# Side-chain changes in a minibinder against a phosphocarrier protein

The target was the phosphocarrier protein from Salipaludibacillus.

Target sequence: MKVQKVIQVKDPFSVPAILSFVHLCSQYASDVYMYKGTIAYNPKCVLGAVQVMILLKESDEVTLIAEGSDAEEALGHIEEFFLSSCSPPVLKES

Starting minibinder: QSIKERIIELLQLLLDMLREREEAGEPISEELARQYMSVFYKLIDAARDNGMTDLARRMRRVARRIGSRDLKLIARRMLRIAEQYQ

Structure prediction before any mutation:
């Protein structure tokens, strides 16, 4: 099964967020590919994830493709990760 | 978070990963070394693309002079340069 999402990045990820993303992707059996333009990176590897995320700038788009038996679940959680990490920080809540 | 702070955090991450690998006694294959070098050059480009031309030049000199034979030394020296860059 193959699923795809395009996500618009507002800010680059922090290093802790990159590491959390690698761990998230590594939980799924599906292959995951991050595309910036025509170049694909494997986010289950820290060096792969860093290479894409260094390149990301405000307004960049990243295409995420998951392929495997749990691909829908994988991309759903990845999208949730992007929403929680890529959303503009709500300036103080308190 | 500024681009400089992000470069510093990434360099620290790479250094920590290299230290952990050394402590585990895991060798660095030629392919893995190329991946580390690719990341170093992307950090150099990120600095240049964000207006830190002198920082990028100094980091590139380190990467060129040392090469892939001592990735940990590259990471450590680039980190020191970036930390002292105003």
């Amino acid at each position: 099964m193959k699923v795809q999402k395009v996500i618009q990045v507002k800010d680059p990820f922090s290093v802790p967020a990159i590491l959390s993303f690698v761990h998230l992707c590594s939980q799924y059996a599906s292959d995951v590919y991050m595309y910036k333009g025509t170049i694909a990176y494997n986010p289950k590897c820290v060096l792969g994830a860093v290479q894409v995320m260094i390149l990301l700038k405000e307004s960049d788009e990243v295409t995420l493709i998951a392929e495997g038996s749990d691909a829908e679940e994988a991309l759903g959680h990845i999208e949730e990760f992007f929403l929680s990490s890529c959303s503009p920080p709500v300036l103080k809540e308190s | 978070q500024s681009i400089k702070e992000r470069i510093i955090e990434l360099l620290q991450l790479l250094l920590d990963m290299l230290r952990e690998r050394e402590e585990a006694g895991e060798p660095i294959s030629e392919e893995l070394a190329r991946q580390y070098m690719s990341v170093f050059y992307k950090l150099i480009d990120a600095a240049r693309d964000n207006g830190m031309t002198d920082l990028a030049r100094r980091m590139r000199r380190v990467a060129r002079r040392i090469g892939s034979r001592d990735l940990k030394l590259i990471a450590r020296r680039m980190l020191r340069i970036a930390e002292q860059y105003q």

All structures and binding effects described here were computed, so however plausible they seem, none is a measurement.

## 1. V39A

Per the model, V39A probably impaired recognition of the target. Valine 39, in the binder's second helix, had rested against target Q51, whereas alanine only grazed Q51 and L47. Removing the branched side chain likely left a gap between the proteins. The starting design remained the baseline.

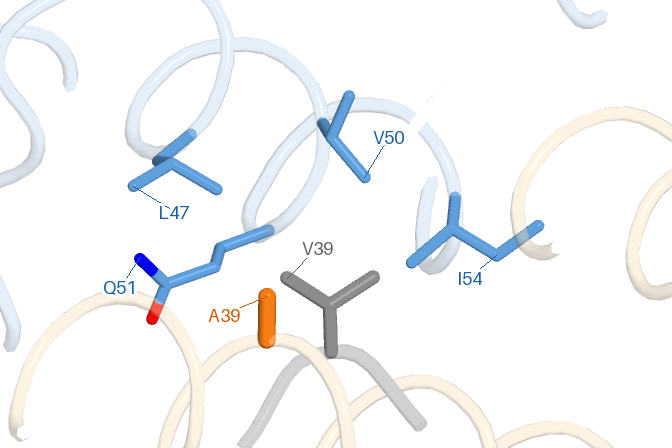
V39A near target L47, V50, Q51 and I54, with the old side chain gray, the new one orange and target residues blue. In every panel, a dashed line is a polar contact in that particular model; a bond that most other predictions lack is treated as absent in the text.

## 2. K42D

After K42D, predicted affinity was about the same. The long lysine in helix 2 had lain against target Q51 and I54. Aspartate instead hydrogen-bonded to Q51, while binder V39 picked up target L47. These gains may have offset the lost packing, and the baseline kept lysine.

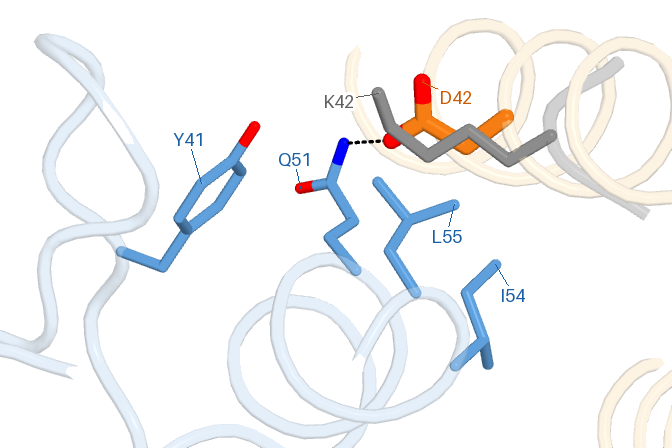
K42D with target Y41, Q51, I54 and L55.

## 3. R6H

For predicted binding, R6H was harmful and was discarded. Arginine 6, in helix 1, had leaned on target P12 and hydrogen-bonded to the backbone of F13. Histidine preserved that bond but touched S14 instead of P12, suggesting that contact with the nonpolar proline ring mattered.

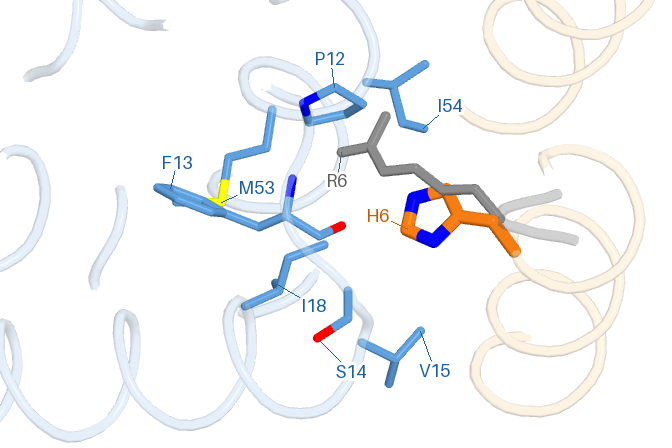
R6H beside target P12, F13, S14 and V15.

## 4. L13M

The model suggested that L13M weakened recognition, so leucine stayed. This helix 1 residue had met target L19. Methionine reached V46 as well, but binder K42 lost target I54. A longer, more flexible chain may have fitted less comfortably despite its wider reach.

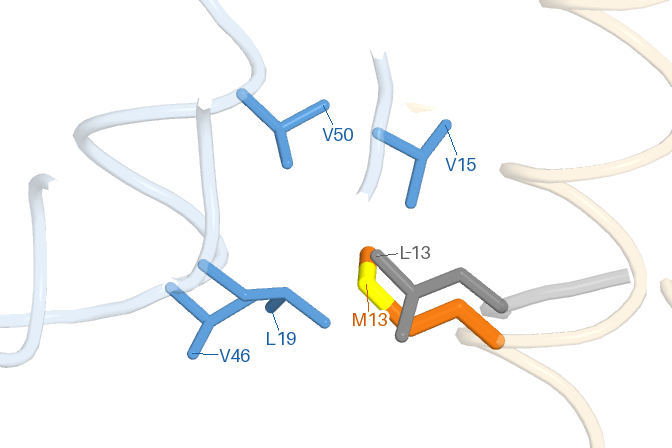
L13M among target V15, L19, V46 and V50.

## 5. L13V

With L13V, computed affinity hardly changed, and the baseline stood. Valine maintained leucine's contact with target L19. Elsewhere, binder R6 gained target I54 and binder V39 gained L47, while binder L10, M17 and K42 lost target V15, L47 and I54, respectively. A smaller branched hydrophobe apparently sufficed.

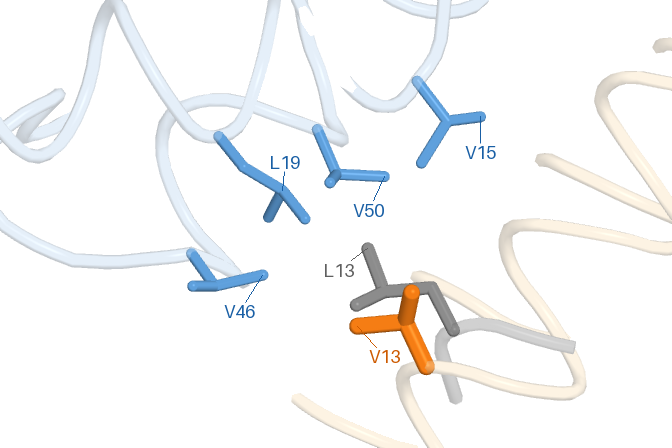
L13V facing target V15, L19, V46 and V50.

## 6. L14Q

L14Q was detrimental to modelled binding and was dropped. Leucine and glutamine at this helix 1 position each only brushed target L47, and binder R6 even gained a hydrogen bond to the backbone of target I54. The contacts did not explain the decline, though a polar amide may have suited the binder's own packing poorly.

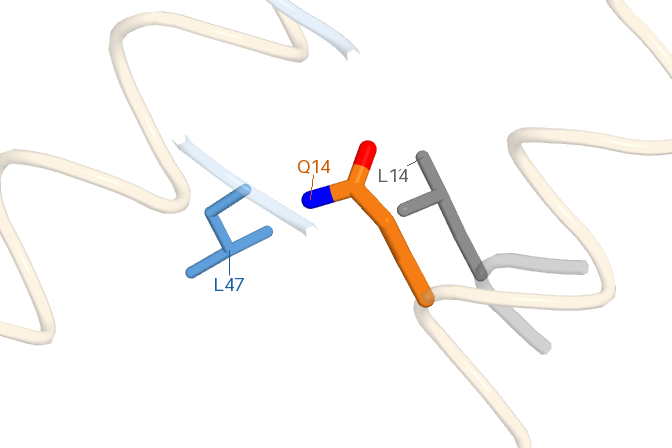
L14Q next to target L47.

## 7. L13S

According to the model, L13S severely impaired recognition. Leucine had covered target L19, but the serine mutant could not be placed on the target with confidence. Since valine had been tolerated, the likely problem was a side chain too small and polar for this greasy surface. Leucine was retained.

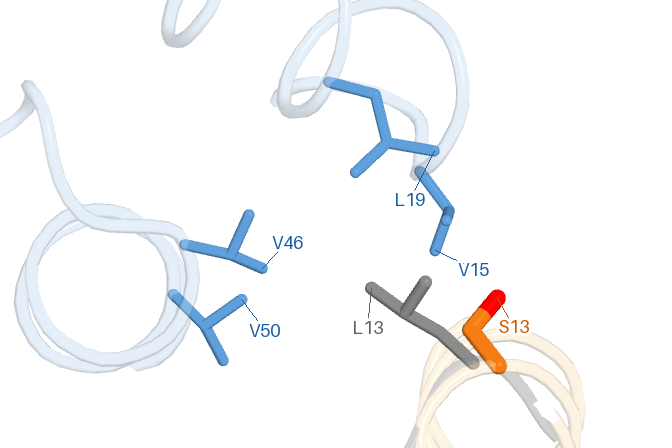
L13S laid onto the baseline's pose, with target V15, L19, V46 and V50.

## 8. E9D

After E9D, predicted affinity was higher, and this mutant became the baseline. Glutamate and aspartate at this helix 1 position both touched target V15, but in the mutant binder V39 also reached target V50. Shortening the side chain while keeping its charge may have let the helices settle more closely, although the local contact offered no clear explanation.

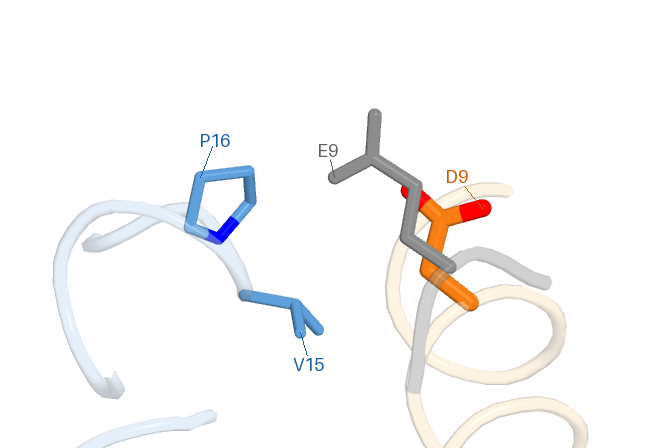
E9D beside target V15 and P16.

## 9. V39A

On the D9 baseline, V39A was harmful to predicted binding and was rejected. Valine now spanned target V50 and Q51, while alanine held only Q51. A loss in both backgrounds supported the inference that this part of helix 2 needed more nonpolar bulk than a methyl group.

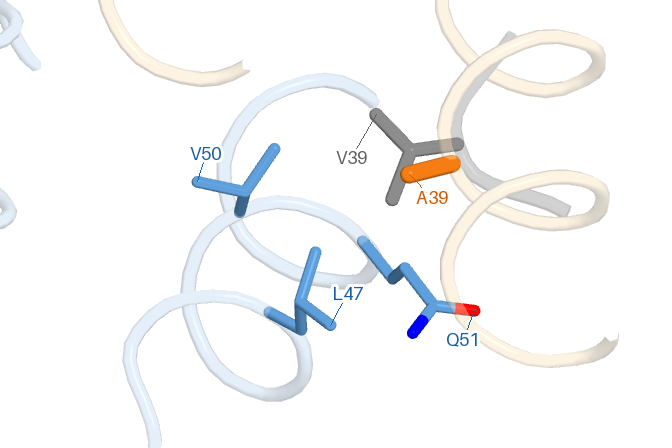
V39A opposite target L47, V50 and Q51.

## 10. L10Q

Per the model, L10Q badly disrupted recognition, so the baseline was unchanged. Leucine 10 in helix 1 had nestled among target V15, V50 and I54; with glutamine, no reliable bound arrangement emerged. Burying an amide is costly unless it finds hydrogen-bond partners, and glutamine probably offered too little nonpolar surface to compensate.

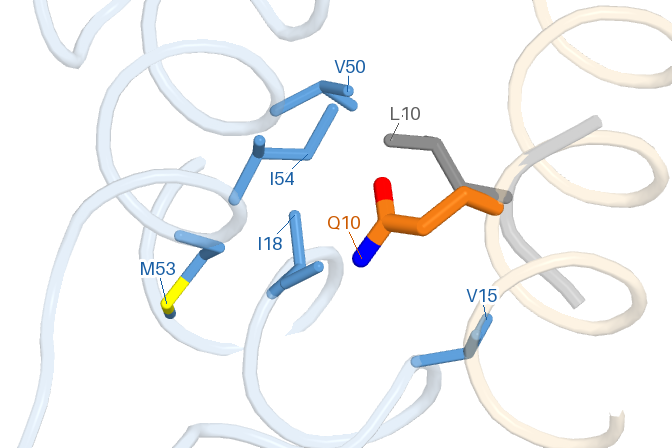
L10Q amid target V15, I18, V50, M53 and I54.

## 11. L32I

Following L32I, computed affinity was essentially the same, and leucine was kept. Either isomer at this helix 2 position made only glancing contact with target L47. At the rim of the interface, moving a branch point presumably mattered little.

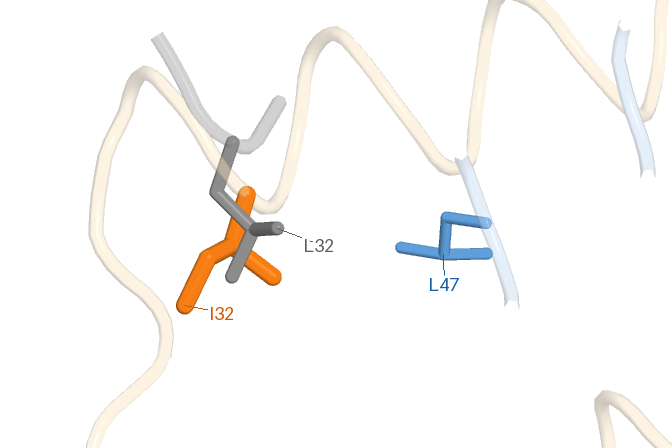
L32I near target L47.

## 12. L43F

For predicted binding, L43F was beneficial, and it joined E9D in the baseline. Leucine 43 in helix 2 had touched target I54 in the starting design but by now had no consistent partner. Phenylalanine reached V50 and I54, its larger ring probably filling vacant hydrophobic space.

Binder L14 and V39 also engaged target L47, and binder R6 hydrogen-bonded to the backbone of target M53. In exchange, binder D9 loosened from target V15 and binder V39 from V50.

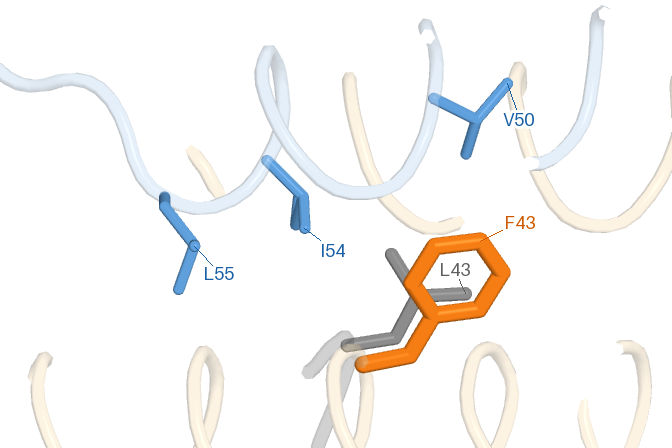
L43F with target V50, I54 and L55.

## 13. L13F

The model indicated that L13F greatly impaired recognition, and it was discarded. Leucine had contacted target V15 and L19, and phenylalanine added I18, V46 and V50. Binder L10 gained target V15 and M53, but binder L14 lost target L47. The ring may have wedged the surfaces out of register: broader contact did not mean a better fit.

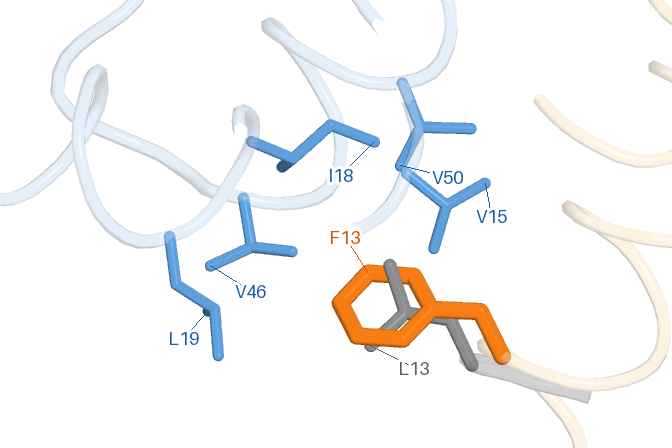
L13F among target V15, I18, L19, V46 and V50.

## 14. D9Q

After D9Q, predicted affinity was lower, so aspartate stayed. It had only skimmed target V15, whereas glutamine pressed against it. Binder L10 gained V15 too, and binder K42 hydrogen-bonded to target Y41. However, binder L13 lost V15, and binder R6 lost its bond to the target M53 backbone. Since glutamate had also trailed aspartate, a shorter side chain seemed preferable here.

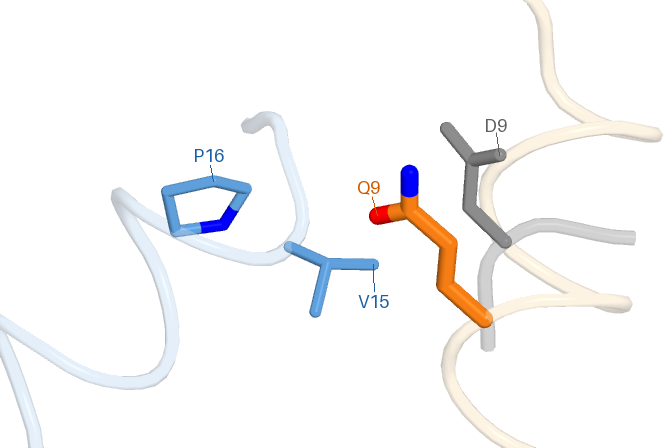
D9Q alongside target V15 and P16.

## 15. F43W

F43W was very harmful to modelled binding and was not kept. Phenylalanine had bridged target V50 and I54, but tryptophan met only I54. Binder R6 also lost target P12, and binder L14 and V39 lost target L47. The space that accommodated a step up from leucine was probably too tight for an indole.

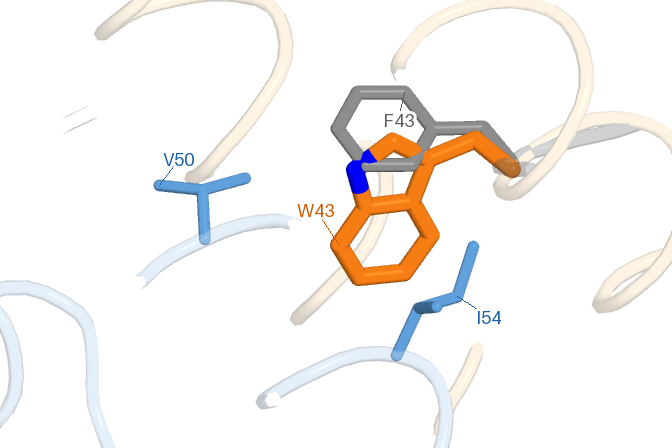
F43W against target V50 and I54.

## 16. M17F

Per the model, M17F sharply reduced recognition, and methionine remained. This helix 1 residue had rested on target V46. Phenylalanine added L19, but binder L14 lost target L47 and binder K42 lost target L55. A rigid ring likely could not adapt as methionine did, disturbing contacts on both helices.

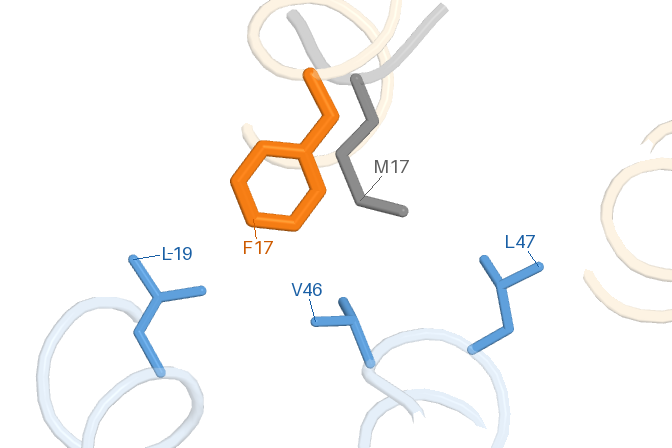
M17F near target L19, V46 and L47.

## 17. S38G

After S38G, expected affinity was about unchanged, and the baseline kept serine. Its hydroxyl in helix 2 had hydrogen-bonded to target Q51, while glycine made no lasting contact. The bond apparently contributed little, as often happens when water can satisfy the same polar groups.

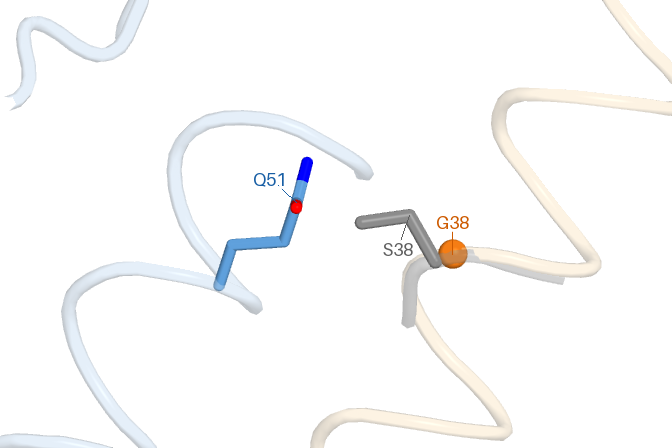
S38G opposite target Q51.

## 18. L10Y

For predicted binding, L10Y was beneficial, and the mutant became the baseline. Leucine had been touching target V50 and I54. Tyrosine kept these, extended to V15, I18 and M53, and hydrogen-bonded to the backbone of F13. Nearby, binder L13 shifted from target L19 to V46. Unlike glutamine, tyrosine offered a broad nonpolar face and a polar tip that found a partner, which probably explained their opposite effects.

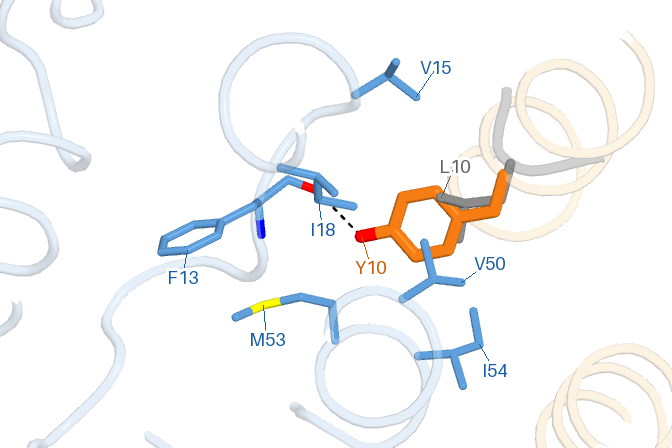
L10Y surrounded by target F13, V15, I18, V50, M53 and I54.

## 19. R6L

The model suggested that R6L left recognition intact, and arginine was retained. Arginine had lain against target P12 and hydrogen-bonded to the backbones of M53 and L56. Leucine gave up those bonds but kept P12 and added I54. Nonpolar contact could apparently substitute here, consistent with the earlier decline when histidine lost P12.

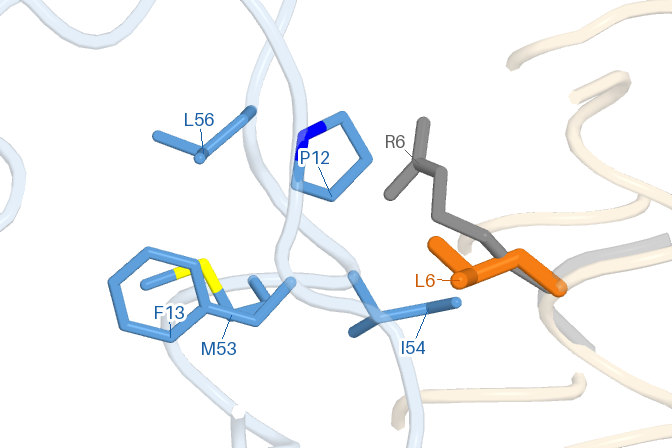
R6L with target P12, F13, M53, I54 and L56.

## The final design and the target's preferences

The best design carried E9D/L10Y/L43F. Its interface was modelled with confidence, and it was predicted to bind far better than the starting design.

Final minibinder: QSIKERIIDYLQLLLDMLREREEAGEPISEELARQYMSVFYKFIDAARDNGMTDLARRMRRVARRIGSRDLKLIARRMLRIAEQYQ

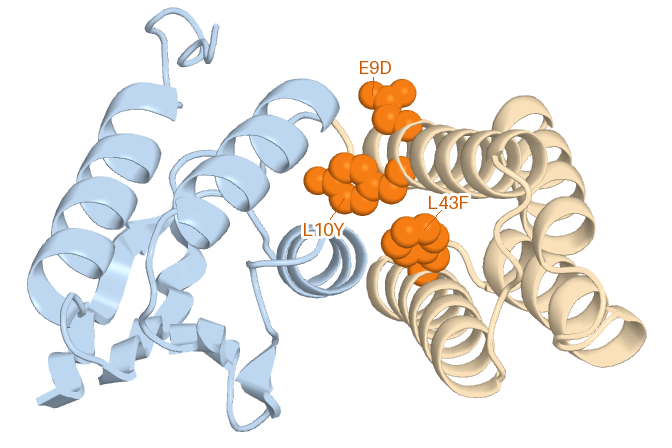
The final complex, with the target pale blue, the binder pale orange and side chains that differ from the start as orange spheres.

The predictions favored close-fitting coverage of the target's hydrophobic helical surface, especially V15, I18, V46, L47, V50, M53 and I54. Binder position 10 did best with tyrosine, which covered much of that surface and bonded to the target F13 backbone. Position 43 did best with phenylalanine against target I54. Position 13 suited a modest branched hydrophobe, leucine or valine, while methionine at 17, leucine at 14 and valine at 39 were worth preserving around target V46, L47 and Q51.

Toward the edges, the models preferred the short aspartate at binder position 9 and a side chain at 6 that reached target P12, either arginine or leucine. Positions 32, 38 and 42 tolerated the replacements tried.

The predictions argued against small or polar substitutes for packing residues, namely glutamine at binder position 10 or 14, serine at 13 and alanine at 39. They also disfavored excess length or bulk: methionine or phenylalanine at 13, phenylalanine at 17 and tryptophan at 43. Larger side chains appeared to help only where the target had room for them.